The target is a plasmid stabilization system protein from Lipacirellulaceae: MTFSIELLPRAQGDFEVMFSYLWKRSPEGAESWRQAFELATKRLKTNPLSCGLAPENKHFVFELRQLLFKTRYGRTYRAVFRIDESRVSIFRLCGPGQAPLSLDEIPYR

The starting binder is a nanobody, numbered sequentially along its chain: EVQLVESGGGLVQPGGSLRLSCAASGFTVLFYTVAWFRQAPGKEREGVSGIQALFGDIYYADSVKGRFTISSDNAKNTVYLQMNSLRPEDTAVYYCARLKDTDDPNVGPSDVAYWGKGTLVTVSS

Folding the sequences together gives this model.
């Protein structure tokens, strides 16, 4: 079974901020990071349940999961998502060392 | 404001090639499915090809597989359709479209959120 994936508006903004930050340091590094994200999302298309629960999960009535990804020598990033039937909705992206998100930082439950 | 501006249409002989461009503004092409549709005179608008660049999903209608190639340049926020080995039956107005929030690769016109103005492709001797 294949899941559809949606990157919600707050996650789109997170992506742009992270990509722009990395681009200013290294265009090649930013592109490598983008490709790492694309590769990591293959799990979401086929087996999103293999991703563990997000630490934010304790604050919600629905199940939040996280996808971890990084470049070869980079630090770990995470995508916070929900599964609803055959749709995966990515709410936010979080950078290395970022604290778990508060309730108001995830705009749709 | 979401805008899709197509270019690159024209008159070409059978067997020739054209490259269509879709310059997008008001949204980031990387995050959405952007598709090409076409409408021949007296026919329904039909899906030709689509791309969701962030997740690496690409679609082609059976009638164009192997002849057409869709791609995106995310830095320019632009989607391209390279059309090779053109045939008279490819004659149509070609439309660029951004789909609704759903990324379903099997797209019909009812799945479109925004349409471009269209660019005419004529394949004739």
């Amino acid at each position: 079974m294949t899941f559809s994936i949606e990157l919600l508006p707050r996650a789109q903004g997170d992506f742009e901020v992270m990509f722009s930050y990395l681009w200013k340091r290294s265009p090649e590094g930013a592109e490598s990071w983008r490709q790492a994200f694309e590769l990591a999302t293959k799990r979401l298309k086929t087996n999103p349940l293999s991703c563990g629960l997000a630490p934010e999960n304790k604050h919600f009535v629905f199940e939040l999961r996280q996808l971890l990804f990084k470049t070869r020598y980079g630090r770990t990033y995470r995508a916070v998502f929900r599964i609803d039937e055959s749709r995966v909705s990515i709410f936010r992206l979080c950078g290395p060392g970022q604290a778990p998100l508060s309730l108001d930082e995830i705009p749709y439950r | 404001e979401v805008q899709l501006v197509e270019s690159g249409g024209g008159l070409v002989q059978p067997g020739g090639s054209l490259r269509l461009s879709c310059a997008a503004s008001g949204f980031t092409v990387l995050f959405y499915t952007v598709a090409w549709f076409r409408q021949a005179p007296g026919k329904e608008r039909e899906g030709v090809s689509g791309i969701q660049a962030l997740f690496g999903d690409i679609y082609y209608a059976d009638s164009v597989k192997g002849r057409f190639t869709i791609s995106s340049d995310n830095a320019k926020n632009t989607v391209y359709l390279q059309m090779n080995s053109l045939r008279p039956e490819d004659t149509a107005v070609y439309y660029c479209a951004r789909l609704k929030d759903t990324d379903d690769p099997n797209v019909g016109p009812s799945d479109v959120a925004y349409w471009g103005k269209g660019t005419l492709v004529t394949v004739s001797s």

All structures and binding outcomes here are computed predictions, not assay results.

For F31I+V107L, the model expects binding to fall. The mutations replace an aromatic ring in CDR1 with a branched aliphatic side chain and lengthen a hydrophobic side chain in CDR3. Neither the starting design nor this mutant can be placed reliably on the target, so no contacts explain the result. The starting design remains the incumbent, the best design so far and the parent of the next mutant.

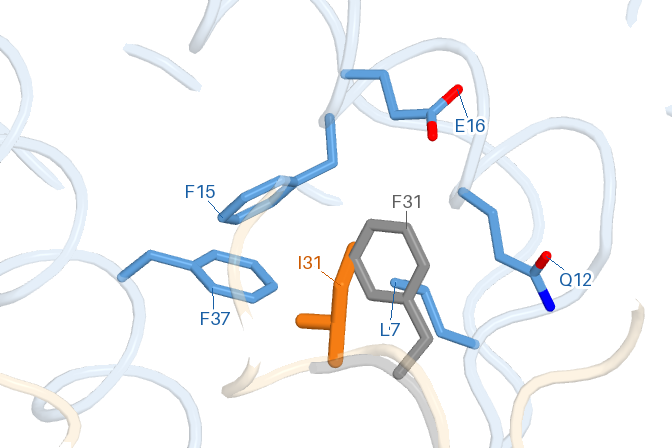
F31I is shown with target L7, Q12, F15 and E16, with the old side chain gray, the new one orange and the target residues blue. Throughout, dashed lines are the polar contacts of just the one model drawn; the text counts only contacts that most of the models share.

Judged against the incumbent, L30F+G56F is predicted to weaken binding. It adds aromatic rings to CDR1 and CDR2, the latter at the expense of a flexible glycine. The binding mode remains uncertain.

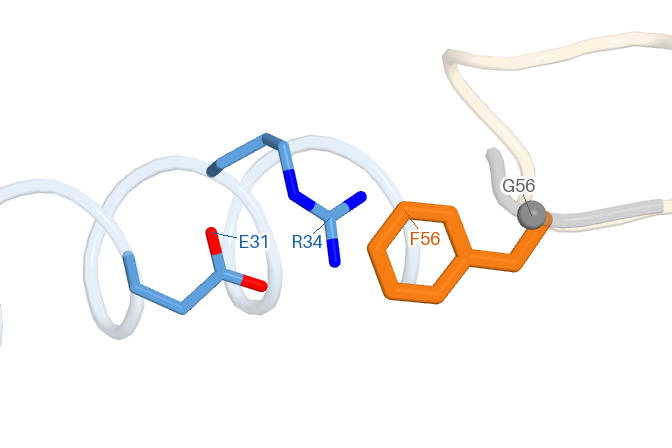
G56F is shown with target E31 and R34, the old binder overlaid on the new pose.

F31I+F55H — predicted call: worse. Binder position 31 loses its ring, while position 55 in CDR2 takes a smaller, polar one. With no dependable pose, we cannot say what either side chain meets.

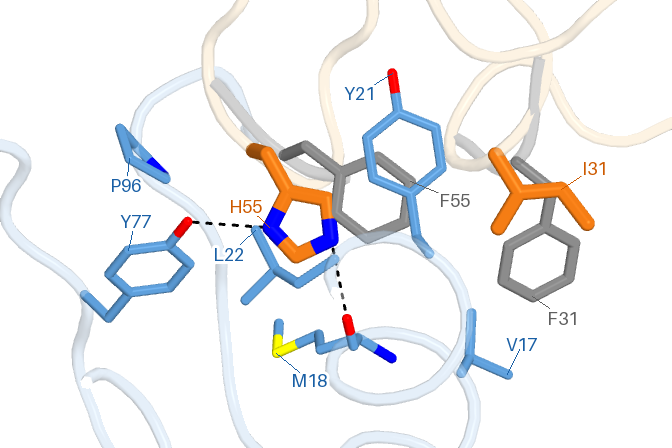
F31I+F55H is shown with target V17, M18, Y21 and L22, the old binder overlaid on the new pose.

Basically, F31V+L54P pushes modelled binding downward. Valine offers less hydrophobic surface than phenylalanine, and proline restricts the CDR2 backbone. Either could matter, but the complex is too uncertain to tell.

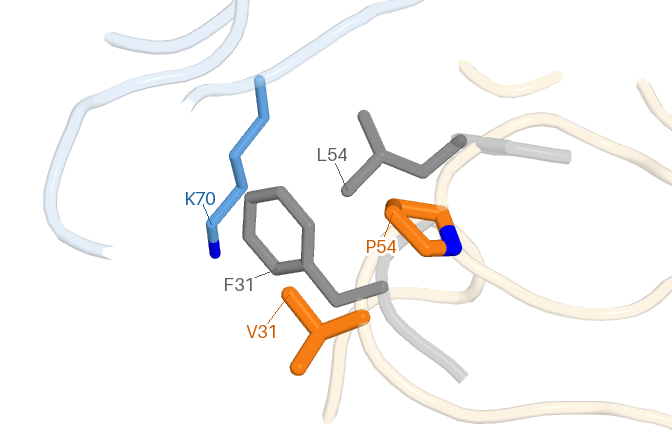
F31V+L54P is shown with target K70, the old binder overlaid on the new pose.

For A53Q+D57E, binding is expected to drop. Both mutations lengthen CDR2 side chains, one adding an amide and the other moving a negative charge farther out. The nanobody still has no well-defined place on the target.

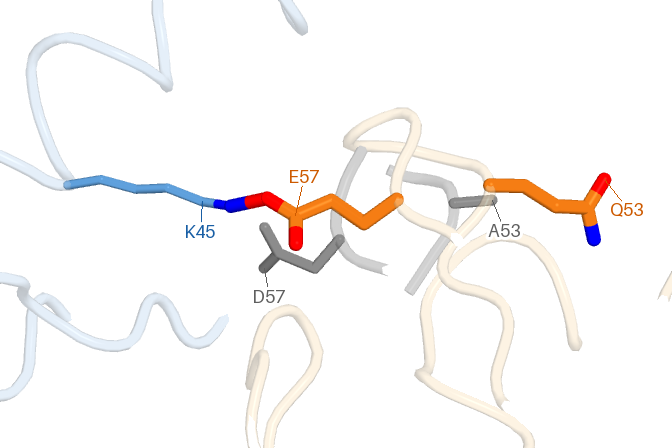
A53Q+D57E is shown with target K45.

Compared with the incumbent, A53V+I58T gives poorer predicted binding. CDR2 becomes more hydrophobic at position 53 and more polar at position 58, again without trustworthy contacts to interpret.

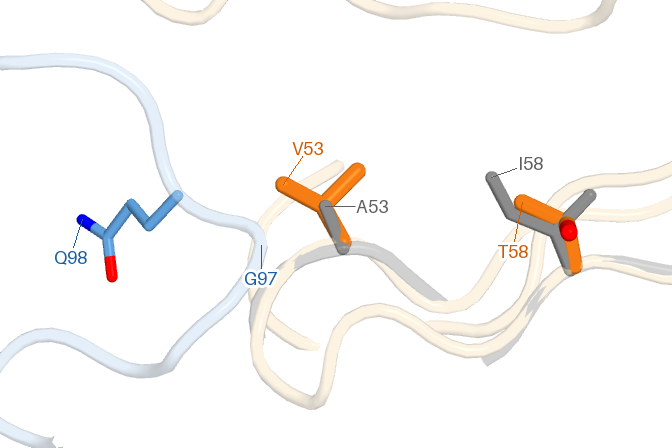
A53V+I58T is shown with target G97 and Q98, the old binder overlaid on the new pose.

F31S+T102R — the model's call: worse. A small hydroxyl-bearing side chain replaces the ring in CDR1, and CDR3 gains a long, positively charged one. Where these loops sit on the target stays unresolved.

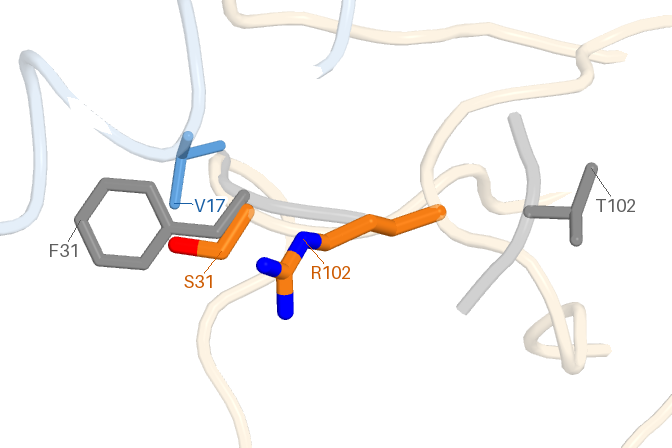
F31S+T102R is shown with target V17, the old binder overlaid on the new pose.

In short, F31L+D103P lowers predicted binding. Leucine keeps binder position 31 hydrophobic, while proline removes a charge from CDR3 and constrains its backbone. No reliable pose emerges, and the starting design is still the incumbent.

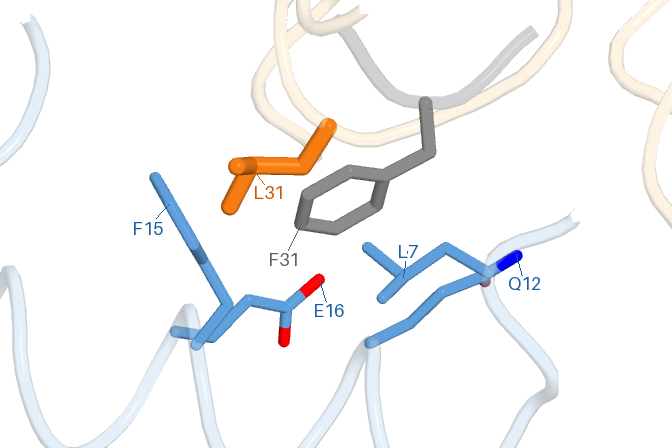
F31L is shown with target L7, Q12, F15 and E16.

For Q52R+D103S, the model expects binding to rise. There is now a pose we can read. In CDR2, R52 forms a hydrogen bond to the backbone of target I5, in a strand, while S103 in CDR3 makes no consistent contact. Arginine has the reach and the donor groups to engage an exposed backbone carbonyl, which may help anchor the nanobody. Removing the aspartate's charge could also contribute, so neither mutation gets sole credit. Both carry forward in the new incumbent.

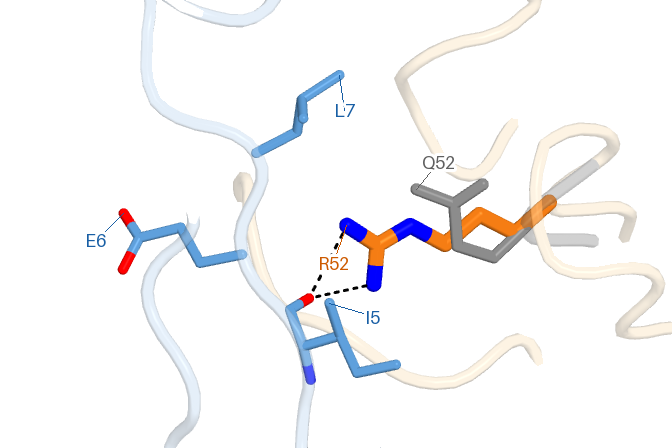
Q52R is shown with target I5, E6 and L7.

Judged against this incumbent, L30F+F31I is predicted to improve binding. Binder L30 rests against the helical target residues F15 and R34; the larger F30 keeps these contacts and also reaches target E38. Binder I31 touches target L7, Q12, F15 and E16, just as F31 does.

The surroundings adjust too. Binder T28 gains packing against target F15 and a hydrogen bond from its backbone to target E16, binder N74 meets target R34, and binder L54 leaves target F15. Moving the ring from position 31 to 30 plausibly lets CDR1 sit more snugly on the helices. Each mutation also occurs in an earlier losing pair, a reminder that a pair's result is no verdict on its members. This mutant becomes the incumbent.

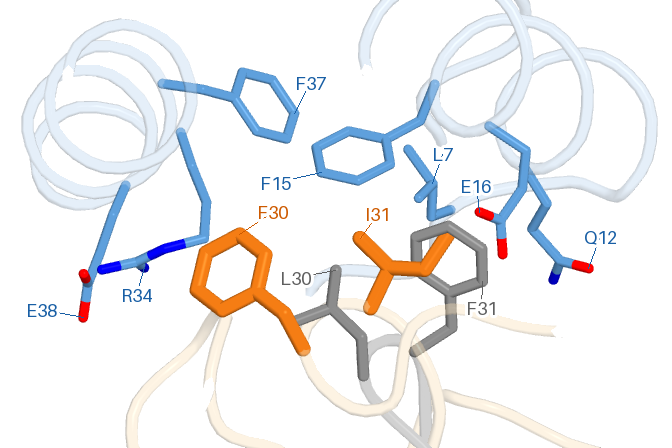
L30F+F31I is shown with target L7, Q12, F15, E16, R34 and E38.

I31R+F55Y — predicted call: far worse. In the incumbent, I31 lies against a partly hydrophobic patch that includes target L7 and F15. Binder F55 touches target I5, and its backbone forms a hydrogen bond with target K45. The mutant can no longer be placed with confidence. Burying a charged arginine in that patch would probably be costly, though the added hydroxyl at binder position 55 may share the blame. Neither mutation is kept.

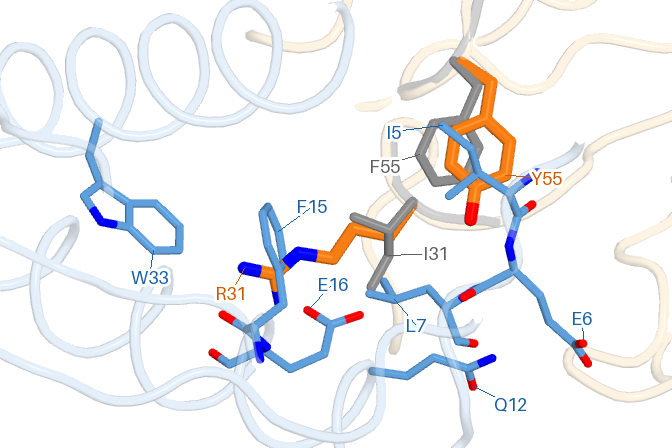
I31R+F55Y is shown with target I5, L7, Q12 and F15, the mutant overlaid on the earlier design's pose.

Basically, F27T+F30I pushes computed binding downward. Binder F27 only grazes target E16, and T27 has no lasting contact. Binder I30 keeps target F15 and R34 but exchanges E38 for F19. Nearby, binder T28 loses its packing with target F15 and its hydrogen bonds to E16, although binder L54 returns to target F15. Removing the rings on either side of T28 seems to unsettle CDR1, so the cost may fall on an unmutated residue. The incumbent stays.

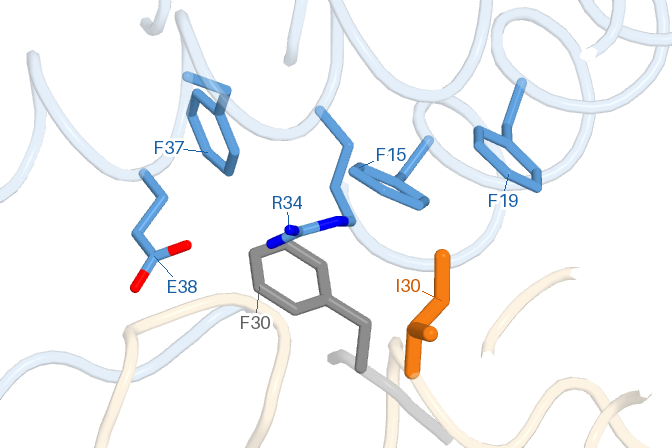
F30I is shown with target F15, F19, R34, F37 and E38.

For T28N+I31F, the model expects binding to decline. Binder N28 still forms a hydrogen bond with target E16, but lacks threonine's backbone bond to that residue and its packing with target F15. The restored binder F31 touches the same residues as I31, yet the pose shifts. Binder Y32 gains a hydrogen bond to target Q12, while binder F30 leaves target E38, binder N74 leaves target R34, and the backbone of binder F55 loses its bond to target K45. Compact, β-branched threonine and isoleucine may seat the loop better, and both are retained.

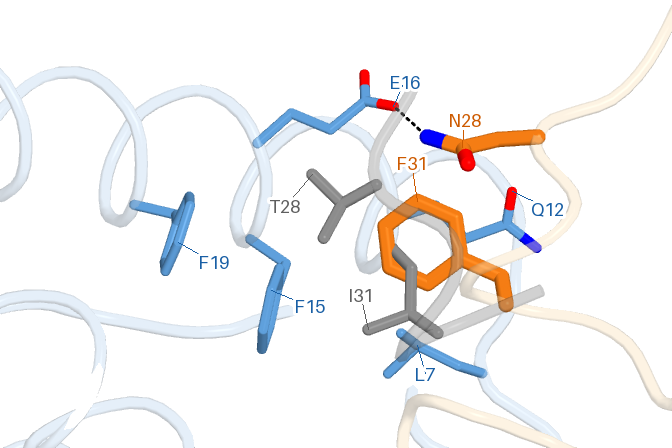
T28N+I31F is shown with target L7, Q12, F15, E16 and F19.

Relative to the incumbent, F30L+I31L gives greatly diminished predicted binding. Binder L30 no longer reaches target E38, and binder L31 keeps target F15 and E16 but loses L7 and Q12. Binder T28 gives up its packing with target F15 and its backbone bond to E16, and binder Y32 comes away from target Q12. New CDR2 packing, L54 against target L7 and F15 and F55 against target F37, does not compensate. Both replacements are hydrophobic, and leucine is an isomer of isoleucine, so size and shape appear to matter here beyond hydrophobicity. The mutant is dropped.

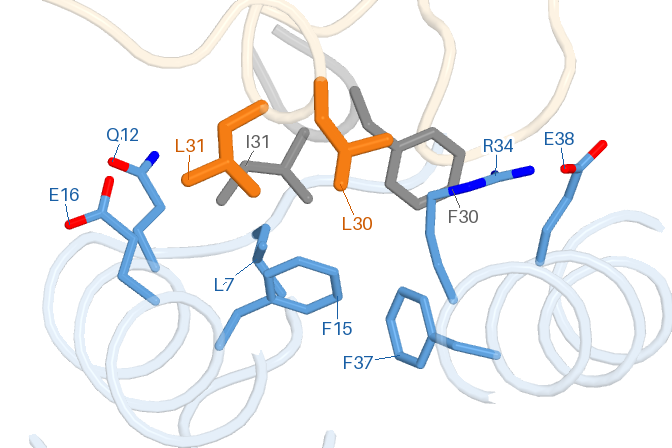
F30L+I31L is shown with target L7, Q12, F15, E16, R34 and E38.

F30Y+Y32Q — computed call: worse. Binder Y30 still lies against target F15 and R34 and forms hydrogen bonds to R34 and E38, but no longer packs with E38. Binder Q32 likewise trades tyrosine's packing against target Q12 for a hydrogen bond. Binder T28 loses target F15, and binder N74 loses target R34. Polar groups must shed water to pair up, so the new bonds may not repay the lost packing. The incumbent is unchanged.

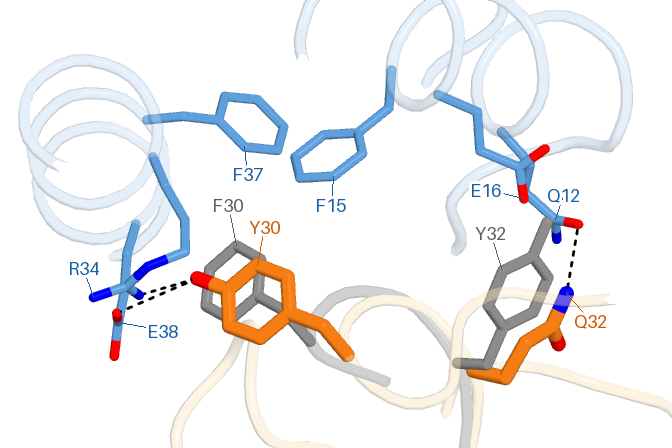
F30Y+Y32Q is shown with target Q12, F15, R34 and E38.

Put simply, F30R+F55I sends predicted binding sharply downward. It removes the CDR1 ring that meets target F15, R34 and E38, along with the CDR2 ring that meets target I5. An arginine might be repelled by target R34, even with E38 nearby, but the mutant has no reliable pose in which to check that idea. Neither mutation carries forward.

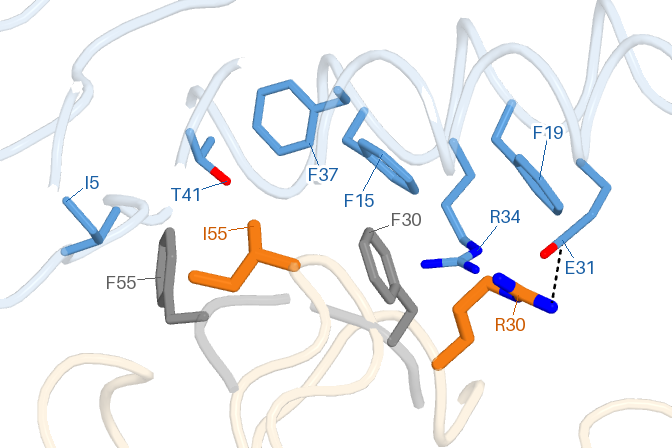
F30R+F55I is shown with target I5, F15, R34 and F37, the mutant overlaid on the earlier design's pose.

For F55H+D101S, the model expects binding to rise greatly. Binder F55 touches target I5 and bonds to target K45 through its own backbone. H55 instead nestles against the helical target residues E38, T41, K42 and K45, forming hydrogen bonds with T41 and the backbone of E38 and K42. Histidine keeps a flat ring while adding nitrogens that donate or accept hydrogen bonds, which plausibly suits this polar surface.

In CDR3, D101 has no consistent contact, whereas S101 forms a hydrogen bond with target E6. Binder T102 now bonds to the same glutamate through both backbone and side chain. Removing a negative charge probably lets the loop approach. The gain comes despite binder I31 losing target E16 and binder N74 losing target R34. We cannot divide the credit, and F55H also occurs in a losing pair made from the starting design, so its value may depend on context. Both mutations are kept.

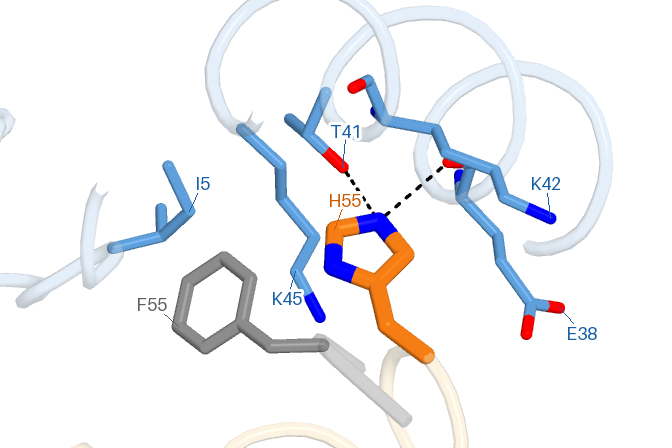
F55H is shown with target I5, E38, T41, K42 and K45.

The best design overall carries L30F+F31I+Q52R+F55H+D101S+D103S and is predicted to bind far better than the start, with a confidently modelled interface: EVQLVESGGGLVQPGGSLRLSCAASGFTVFIYTVAWFRQAPGKEREGVSGIRALHGDIYYADSVKGRFTISSDNAKNTVYLQMNSLRPEDTAVYYCARLKSTSDPNVGPSDVAYWGKGTLVTVSS

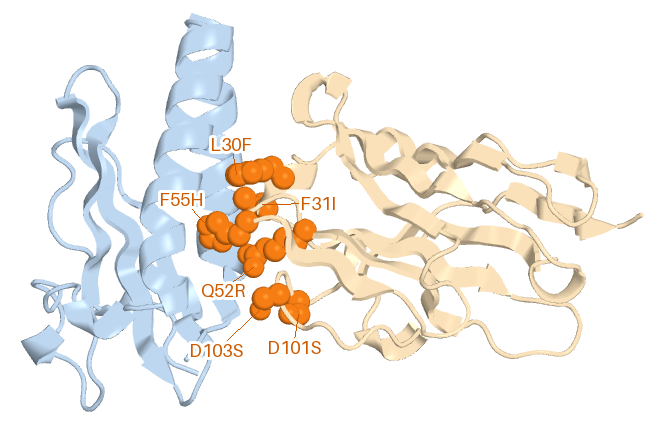
The final complex is shown with the target pale blue, the binder pale orange and the side chains that differ from the start as orange spheres.

On the target's helices, the predictions favor a closely fitted CDR1. Binder position 30 suits a phenylalanine spanning target F15, R34 and E38, and position 31 an isoleucine against target L7, Q12 and F15. Flanking them are side chains that both pack and form hydrogen bonds: binder T28 meets target F15 and F19, binder Y32 meets target Q12, and both bond to target E16.

In CDR2, the predictions favor a long donor, R52, for the backbone of target I5, and a polar ring, H55, beside target T41 and K42. Hydrophobic binder L54 lies against target F37 and E38, and acidic binder D57 forms a salt bridge with target K45. In CDR3, they favor small, neutral hydroxyl-bearing residues, with S101, T102 and S103 all bonding to target E6. Binder T102 also touches target Q12 and bonds to the backbone of target L7.

The predictions argue against acidic side chains facing target E6, arginine at binder position 30 or 31, aliphatic replacements for binder F30, and exchanging CDR1 packing for hydrogen bonds. Because every mutant changes two residues, these are inferences from combinations, and they apply best within this predicted pose.